Mutating a nanobody against an Actinomycetes carrier domain-containing protein

The target is a carrier domain-containing protein from Actinomycetes, or possibly one domain of it: MTTPDPELVAVLRRHLPELAEDTPIAEDTPLAELGLDSMRAVDLLFDIEDTFGVVLPDEALRADTFTSPAGLRAALDRARSGVSG

The starting binder is this nanobody, numbered sequentially along its chain: QVQLVESGGGLVQAGDSLRLSCAASGRTRLIYAVAWFRQAPGKEREFVAAIRWSDGTTYYADSVRGRFTISKDNAKNTVNLRMNSLKSEDTAIYYCAAIPIYVVDRIYDEDGYDYWGQGTQVTVSS

Predicted complex (target, then binder):
């Protein structure tokens, strides 16, 4: 069973306040089913960029990035791969 | 965060054409989709047309398909609605609206749009 990055999950839970703390978040879970809407997604974007020190490119913002944790992880991985660390 | 301003409304005759524009400003990189809705007197607001920002995919209500064309101008951050073959039933206030970030498909659903302009009147006389 695939689970998302714990750091990313912590950020997601901050923006899904109705989700019980012990409810697992699978990487393919539709975030809309967990209570994410477009305005919460705007706040989530800024939190992700601040937390992980990245700026998501416009093509990521225009894609399916916010439909699931897998989409967010993939976009984050692409943004971080431009910086050797 | 995103501001939308409509323009181009007015009084025209049935059969005429008219072009509406919606100027977007502010954090426009957040925009996933822009749509036009309209509300005629005594009726509920209804979907007219939408365009997806990333690839220009267009969507139309059946009542306007073939007569209206939605397009966007990336350089000016504007969305245009070209309305041909206007009919008296097209008389309405036309609203521009935007979805900031895609989470789930709500293109046709006015409740999925978080940013709204103040509207522009289109009146089609016979």
């Amino acid at each position: 069973m695939t689970t998302p990055d714990p750091e990313l999950v912590a950020v997601l839970r901050r923006h899904l306040p109705e989700l019980a703390e012990d409810t697992p978040i699978a990487e393919d879970t539709p975030l809309a089913e967990l209570g994410l809407d477009s305005m919460r997604a705007v706040d989530l974007l800024f939190d992700i960029e601040d937390t992980f020190g990245v700026v998501l490119p416009d093509e990521a913002l225009r894609a399916d990035t916010f439909t699931s944790p897998a989409g967010l992880r993939a976009a984050l991985d692409r943004a971080r791969s431009g910086v050797s660390g | 965060q995103v501001q939308l301003v409509e323009s181009g409304g007015g009084l025209v005759q049935a059969g005429d054409s008219l072009r509406l524009s919606c100027a977007a400003s502010g954090r426009t990189r957040l925009i996933y989709a822009v749509a036009w809705f309209r509300q005629a007197p005594g009726k509920e607001r209804e979907f007219v047309a939408a365009i997806r920002w990333s690839d220009g995919t267009t969507y139309y209500a059946d009542s306007v398909r073939g007569r209206f064309t939605i397009s966007k101008d990336n350089a000016k951050n504007t969305v245009n609605l070209r309305m041909n073959s206007l009919k008296s039933e097209d008389t309405a206030i036309y609203y521009c609206a935007a979805i900031p970030i895609y989470v789930v498909d709500r293109i046709y659903d006015e409740d999925g749009y978080d940013y709204w302009g103040q509207g522009t009147q289109v009146t089609v006389s016979s």

Every structure and outcome here is computed rather than measured, with each effect judged by comparing predicted interfaces.

Is the R29->Q variant expected to bind better than the starting design, our first reference? Prediction: no, it is a large step backward. In CDR1, R29 forms a salt bridge with target D58, hydrogen-bonds to the backbone of target L56 and rests against target L61. With glutamine, no reliable binding pose emerges, perhaps because a neutral side chain cannot replace that charge pairing.

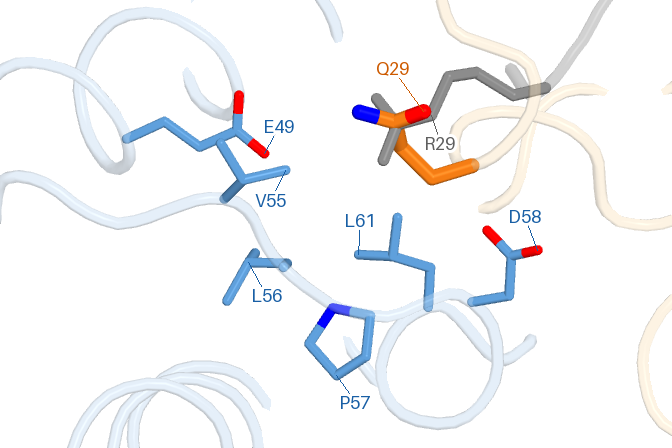
R29->Q near target L56, D58 and L61, with the old side chain gray, the new one orange and target residues blue. The close-ups each come from a single predicted structure, whose polar contacts are dashed; the text follows the consensus of the predictions, so the two can differ.

After the V104->D mutation, does predicted binding go down? Prediction: no, it goes up, and this variant becomes the reference. Both side chains at this CDR3 position lie against target A32, so the contacts do not explain the gain.

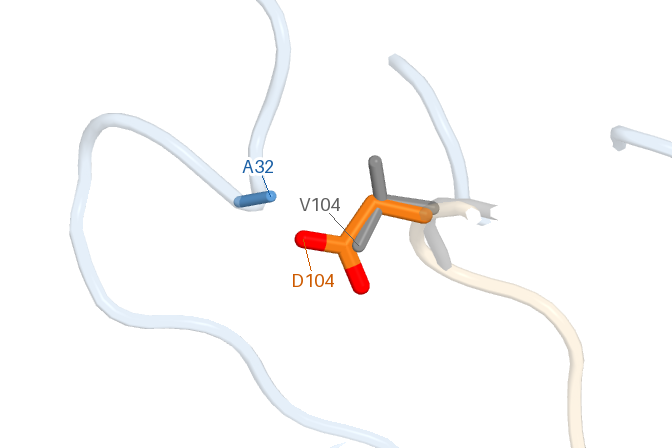
V104->D beside target A32.

Say we put R27->Y, W53->E and V103->N into the binder. Gain, loss or no real change? Prediction: a large loss. In the reference, R27 leans on target F46, W53 in CDR2 grazes target R62, and V103 in CDR3 fits against target A32, L36 and D37. The variant cannot be placed with confidence, and no single mutation can be blamed.

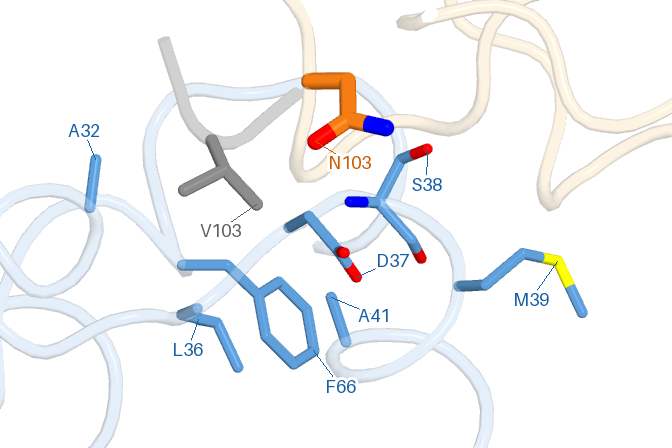
V103->N laid onto the earlier pose, near target A32, L36 and D37.

Does a variant with R29->L, P100->I and Y102->R improve on the reference? Prediction: no, it is far worse, with no dependable pose. Leucine cannot make the salt bridge of binder R29. In CDR3, the trial also replaces P100, which meets target S38 and V42, and Y102, which meets target D64 and T67. Any of these changes could matter.

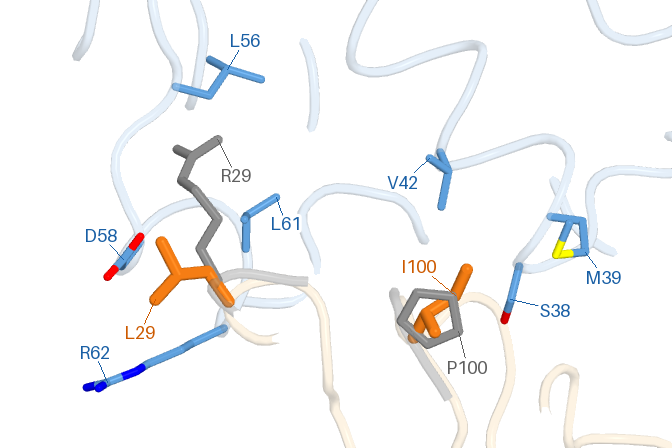
R29->L and P100->I with target S38, V42, D58 and L61.

With P100->I alone, does modelled binding fall? Prediction: yes, steeply. This mutation is enough to leave the pose uncertain. The compact proline sits against target S38 and V42, where a larger, branched side chain may not fit.

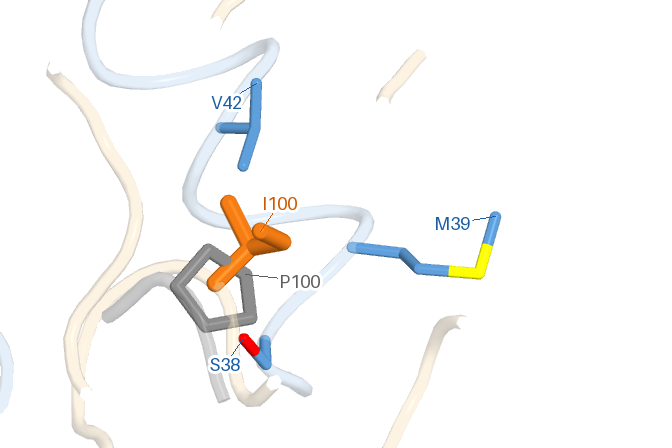
P100->I beside target S38, M39 and V42.

Suppose we make V103->M. Gain, loss or no real change? Prediction: a large loss. Valine nestles against target A32, L36 and D37, whereas the methionine variant finds no convincing placement. Both are hydrophobic, which suggests that length or shape matters here.

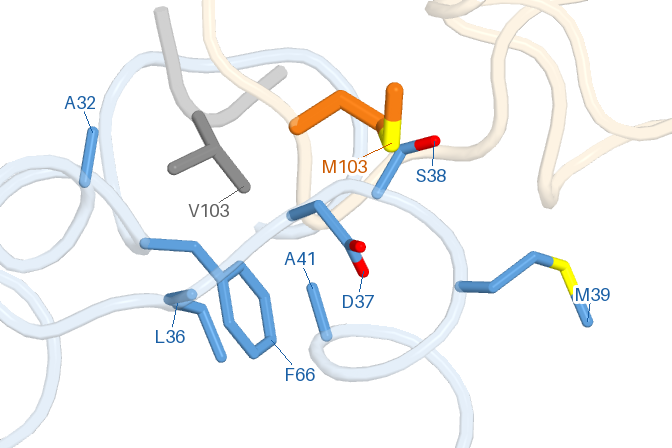
V103->M laid onto the earlier pose, near target A32, L36 and D37.

Is the binder's Y32->W variant an improvement over the reference? Prediction: yes, and W32 is carried forward alongside D104. This CDR1 tyrosine only brushes target R62, while tryptophan lies against it. The broader ring probably offers the arginine more surface, enough to outweigh a lost hydrogen bond between the backbone of binder I31 and that same arginine.

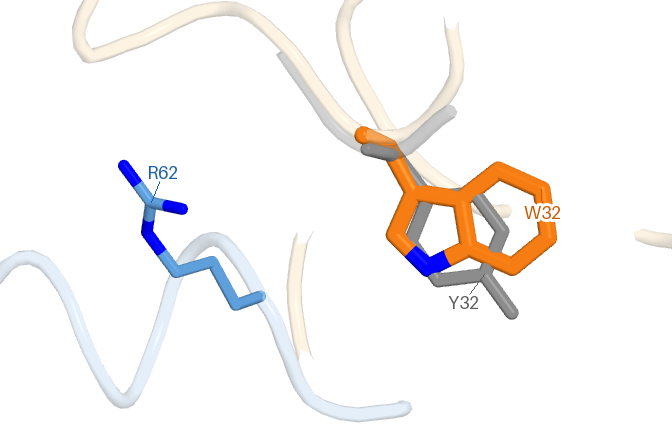
Binder Y32->W beside target R62.

After I99->T, I101->Y and D104->Y, is binding expected to drop? Prediction: yes, sharply, and no trustworthy pose remains. Binder I99 hardly reaches target S38 and D104 touches target A32, but I101 occupies a hydrophobic patch of target A41, V42, L45 and F66. Tyrosine may be too bulky there, though the trial does not isolate it.

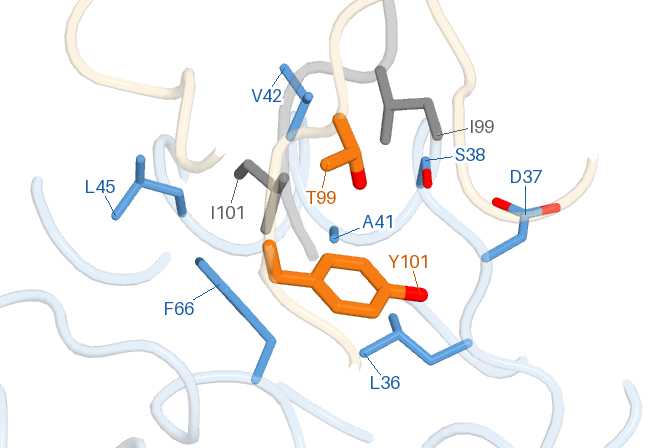
I101->Y and I99->T with target S38, A41, V42, L45 and F66.

Say we introduce R27->Y, G56->D and P100->A together. Gain, loss or no real change? Prediction: a gain, and all three enter the reference. Y27 keeps the contact with target F46, and binder position 56 in CDR2 has no steady partner before or after. A100 trades proline's packing against target S38 and V42 for a backbone hydrogen bond to S38. Elsewhere, binder L30 gains contact with target V42, and the backbones of binder T28 and I31 gain hydrogen bonds to target R62. A small residue at 100 may help the loop settle, consistent with the isoleucine result, but the credit belongs to the set.

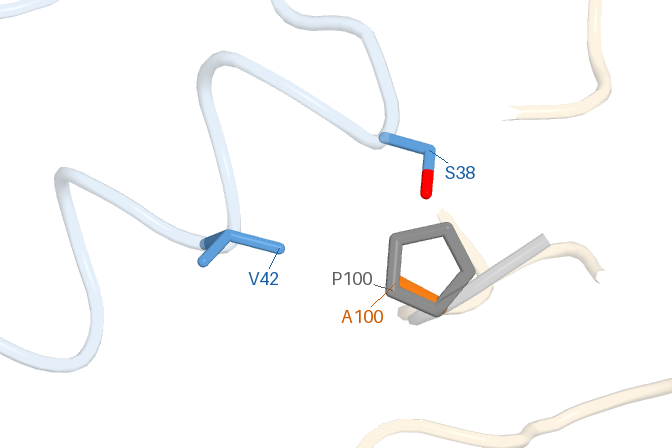
P100->A beside target S38 and V42.

Does the binder's W32->Y reversal improve on this reference? Prediction: no, it is a long step backward. Tyrosine again only skims target R62. Binder L30 also loses target F46, and binder D114 loses its hydrogen bond to the backbone of target M39, so tryptophan seems to support contacts beyond its own.

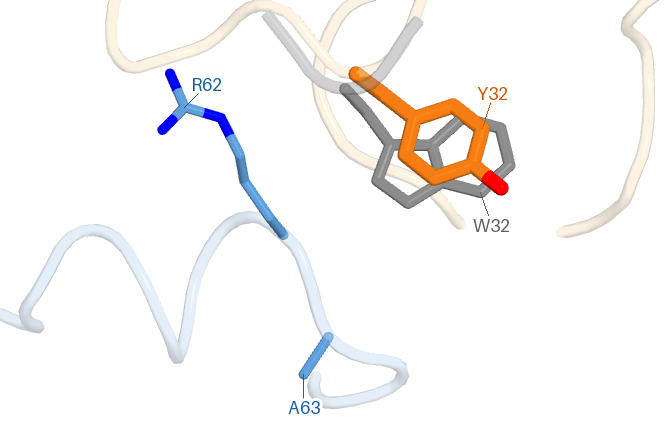
Binder W32->Y near target R62 and A63.

With L30->V, W32->Y and D114->E, does predicted binding weaken? Prediction: yes, greatly. L30 lies against target V42 and F46, while the shorter valine merely grazes target L45. In CDR3, E114 still touches target M39 but lacks aspartate's hydrogen bonds to target S38 and the M39 backbone. Since W32->Y loosens the contact with target R62 and is costly alone, the share of the other mutations is unclear.

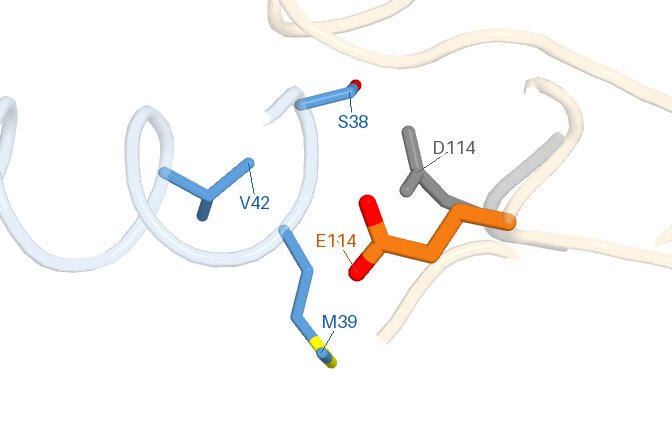
D114->E near target S38, M39 and V42.

Suppose the binder carries G112->S. Gain, loss or no real change? Prediction: a large loss. This CDR3 glycine scarcely meets target S38, and serine has no steady target contact. Yet binder D114 loses its packing against S38 and its bond to the target M39 backbone, and binder L30 parts from target F46. Glycine may permit a loop shape that serine disfavors.

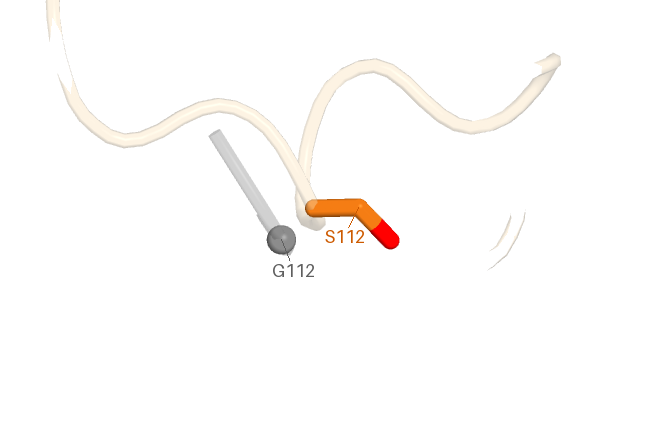
G112->S, with no target residue close enough to be drawn.

Is a variant with A100->Y, Y102->F and D104->R better than the reference? Prediction: no, it is much worse, and its pose is unresolved. The trial puts a large ring where A100 bonds to target S38, removes the hydroxyl from a ring touching target D64 and T67, and reverses the charge beside target A32. Crowding at 100 would echo P100->I, but is only one possibility.

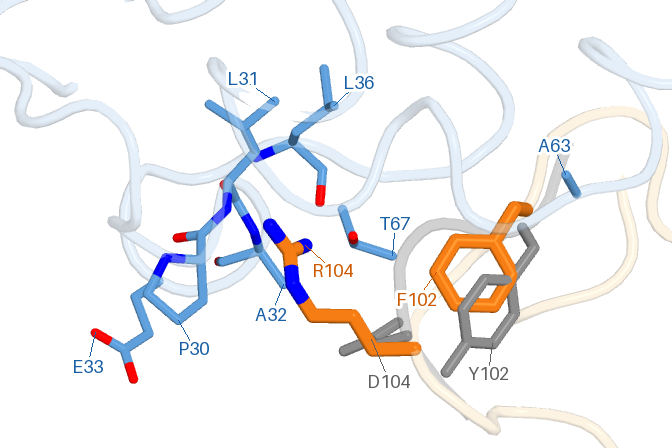
Y102->F and D104->R laid onto the earlier pose, near target A32, E33 and T67.

After T28->I, I99->V and I101->E, does modelled binding go down? Prediction: yes, a long way, with no reliable placement. T28 bonds to target R62 through its backbone, and I99 is marginal to the interface. The likeliest cause is glutamate at 101, since burying a charge among target A41, V42, L45 and F66 should be costly, but it is not tested alone.

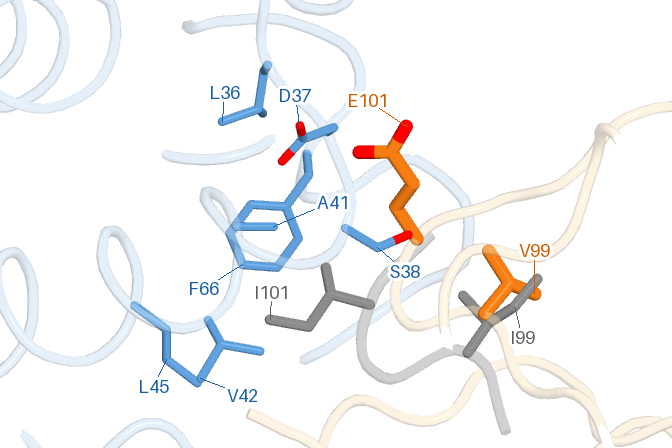
I101->E and I99->V with target S38, A41, V42, L45 and F66.

Say we make V103->L. Gain, loss or no real change? Prediction: a large loss. Leucine keeps target L36 and D37 and reaches target F66, but gives up target A32. Binder D104 also leaves A32, binder A100 loses its bond to target S38, and binder L30 loses target F46. As with methionine, the longer side chain seems to fit poorly.

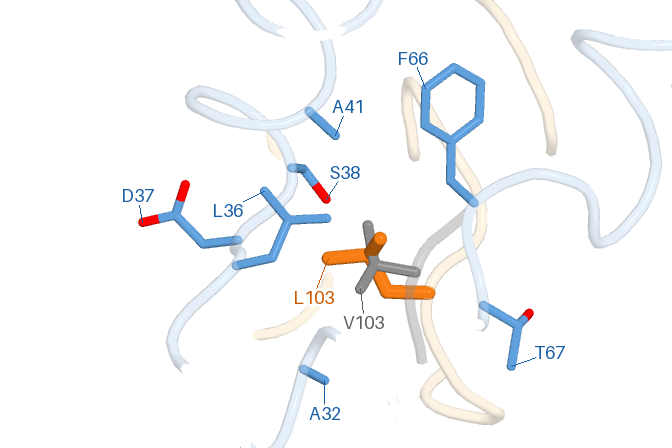
V103->L among target A32, L36, D37 and F66.

Do Y27->N, T28->N and S54->T together improve on the reference? Prediction: no, they are a step backward. N27 only brushes target F46, and N28 lacks the backbone bond to target R62. In CDR2, T54 gains contact with R62 while W53 loses it. Binder R29 adds a salt bridge to target E49, which apparently does not make up for the losses.

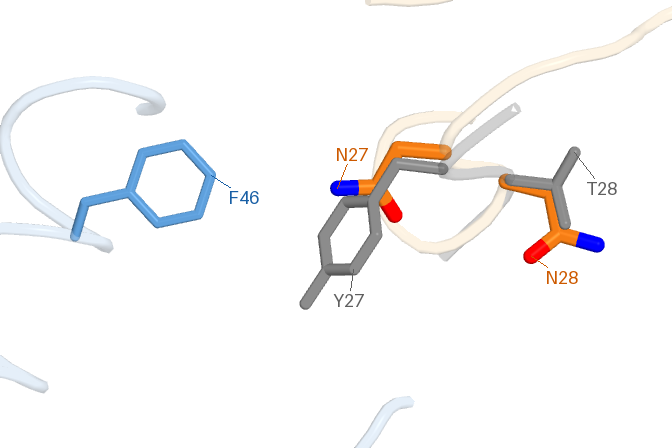
Y27->N and T28->N with target F46.

Following D114->Y, is binding expected to decline? Prediction: yes, severely. Tyrosine still rests on target M39, but the hydrogen bonds to its backbone and to target S38 vanish. In CDR1, T28 and I31 lose their bonds to target R62, and L30 leaves target V42. Together with the glutamate variant, this suggests that the site suits a short carboxylate.

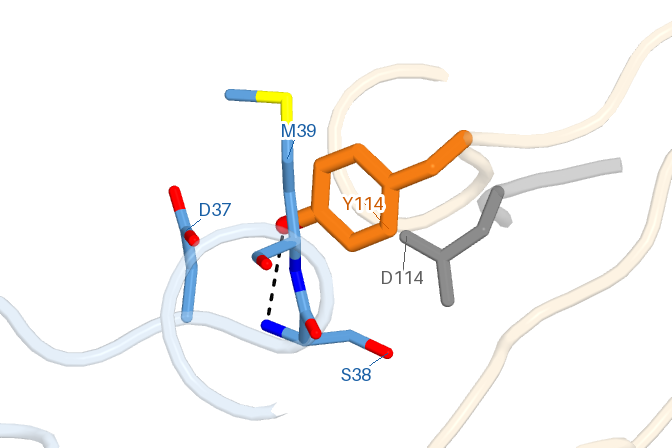
D114->Y beside target D37, S38 and M39.

Suppose we introduce L30->M. Gain, loss or no real change? Prediction: a loss. Methionine retains leucine's contacts with target V42 and F46 and adds target L45, so the contacts alone do not account for the result. Holding a more flexible side chain in place may carry a cost.

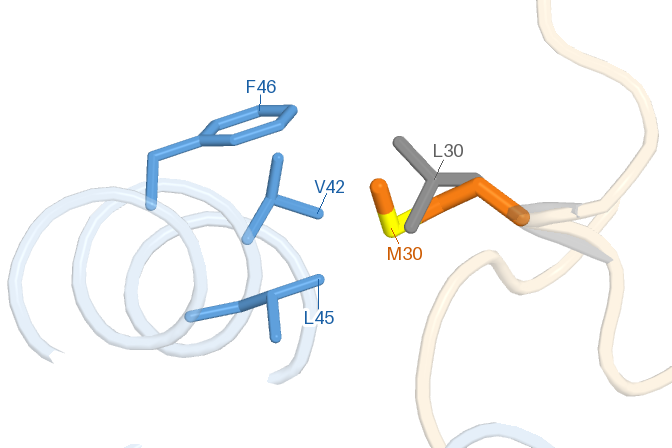
L30->M against target V42, L45 and F46.

Is a variant with T28->H, S54->V and I101->T an improvement? Prediction: no, it falls far behind and has no credible pose. In the reference, the T28 backbone bonds to target R62, which S54 only grazes. Threonine at 101 is smaller and more polar than isoleucine and may fill the target's hydrophobic patch poorly, though the other mutations could contribute.

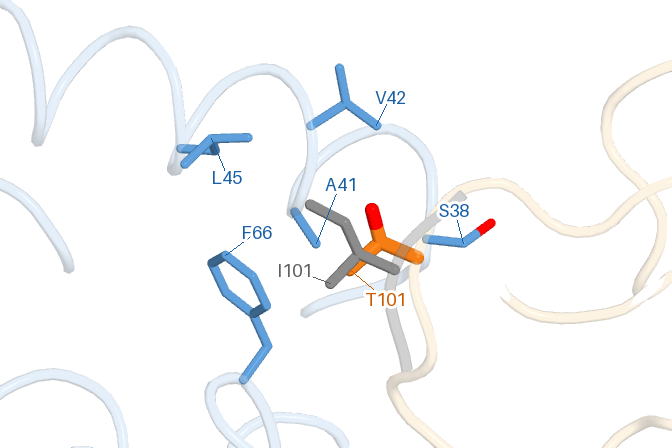
I101->T with target S38, A41, V42, L45 and F66.

The best design overall is the reference from the ninth trial, carrying R27->Y, Y32->W, G56->D, P100->A and V104->D. It is predicted to bind far better than the start, and its interface is modelled with confidence.

Its sequence is: QVQLVESGGGLVQAGDSLRLSCAASGYTRLIWAVAWFRQAPGKEREFVAAIRWSDDTTYYADSVRGRFTISKDNAKNTVNLRMNSLKSEDTAIYYCAAIAIYVDDRIYDEDGYDYWGQGTQVTVSS

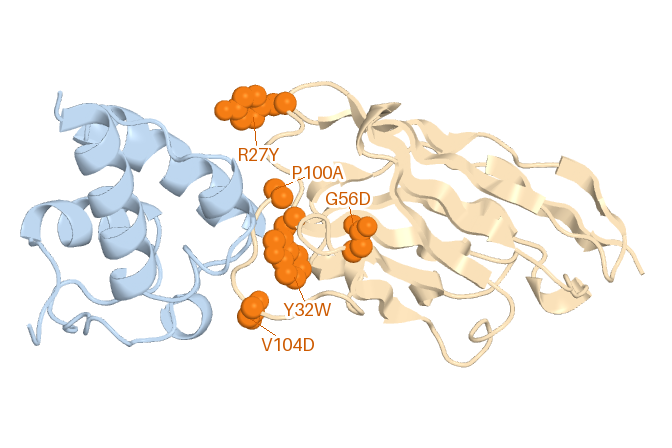
The final complex, with the target pale blue, the binder pale orange and the side chains that differ from the start as orange spheres.

What does this target want from a binder? In CDR3, the predictions favor a close fit: isoleucine at 101 against target A41, V42, L45 and F66, valine at 103, and a small residue at 100 beside target S38. They favor aspartate at 104, glycine at 112, and aspartate at 114 for hydrogen bonds to target S38 and M39. Binder Y102 stays against target D64 and T67, although it and I101 are only ever changed alongside other residues.

In CDR1, the predictions favor arginine at 29 to pair with target D58, leucine at 30 against target V42 and F46, and tryptophan at 32 against target R62. That arginine also engages binder W53 and the backbones of binder T28 and I31. At binder position 27, either tyrosine or arginine reaches target F46.

The predictions argue against removing the binder's charge at 29, adding bulk at 100 or 114, lengthening the side chain at 103, shrinking the ring at 32 and, less certainly, putting a polar group at 101. They also counsel care at G112, where even serine is costly despite the position's slight contact with the target.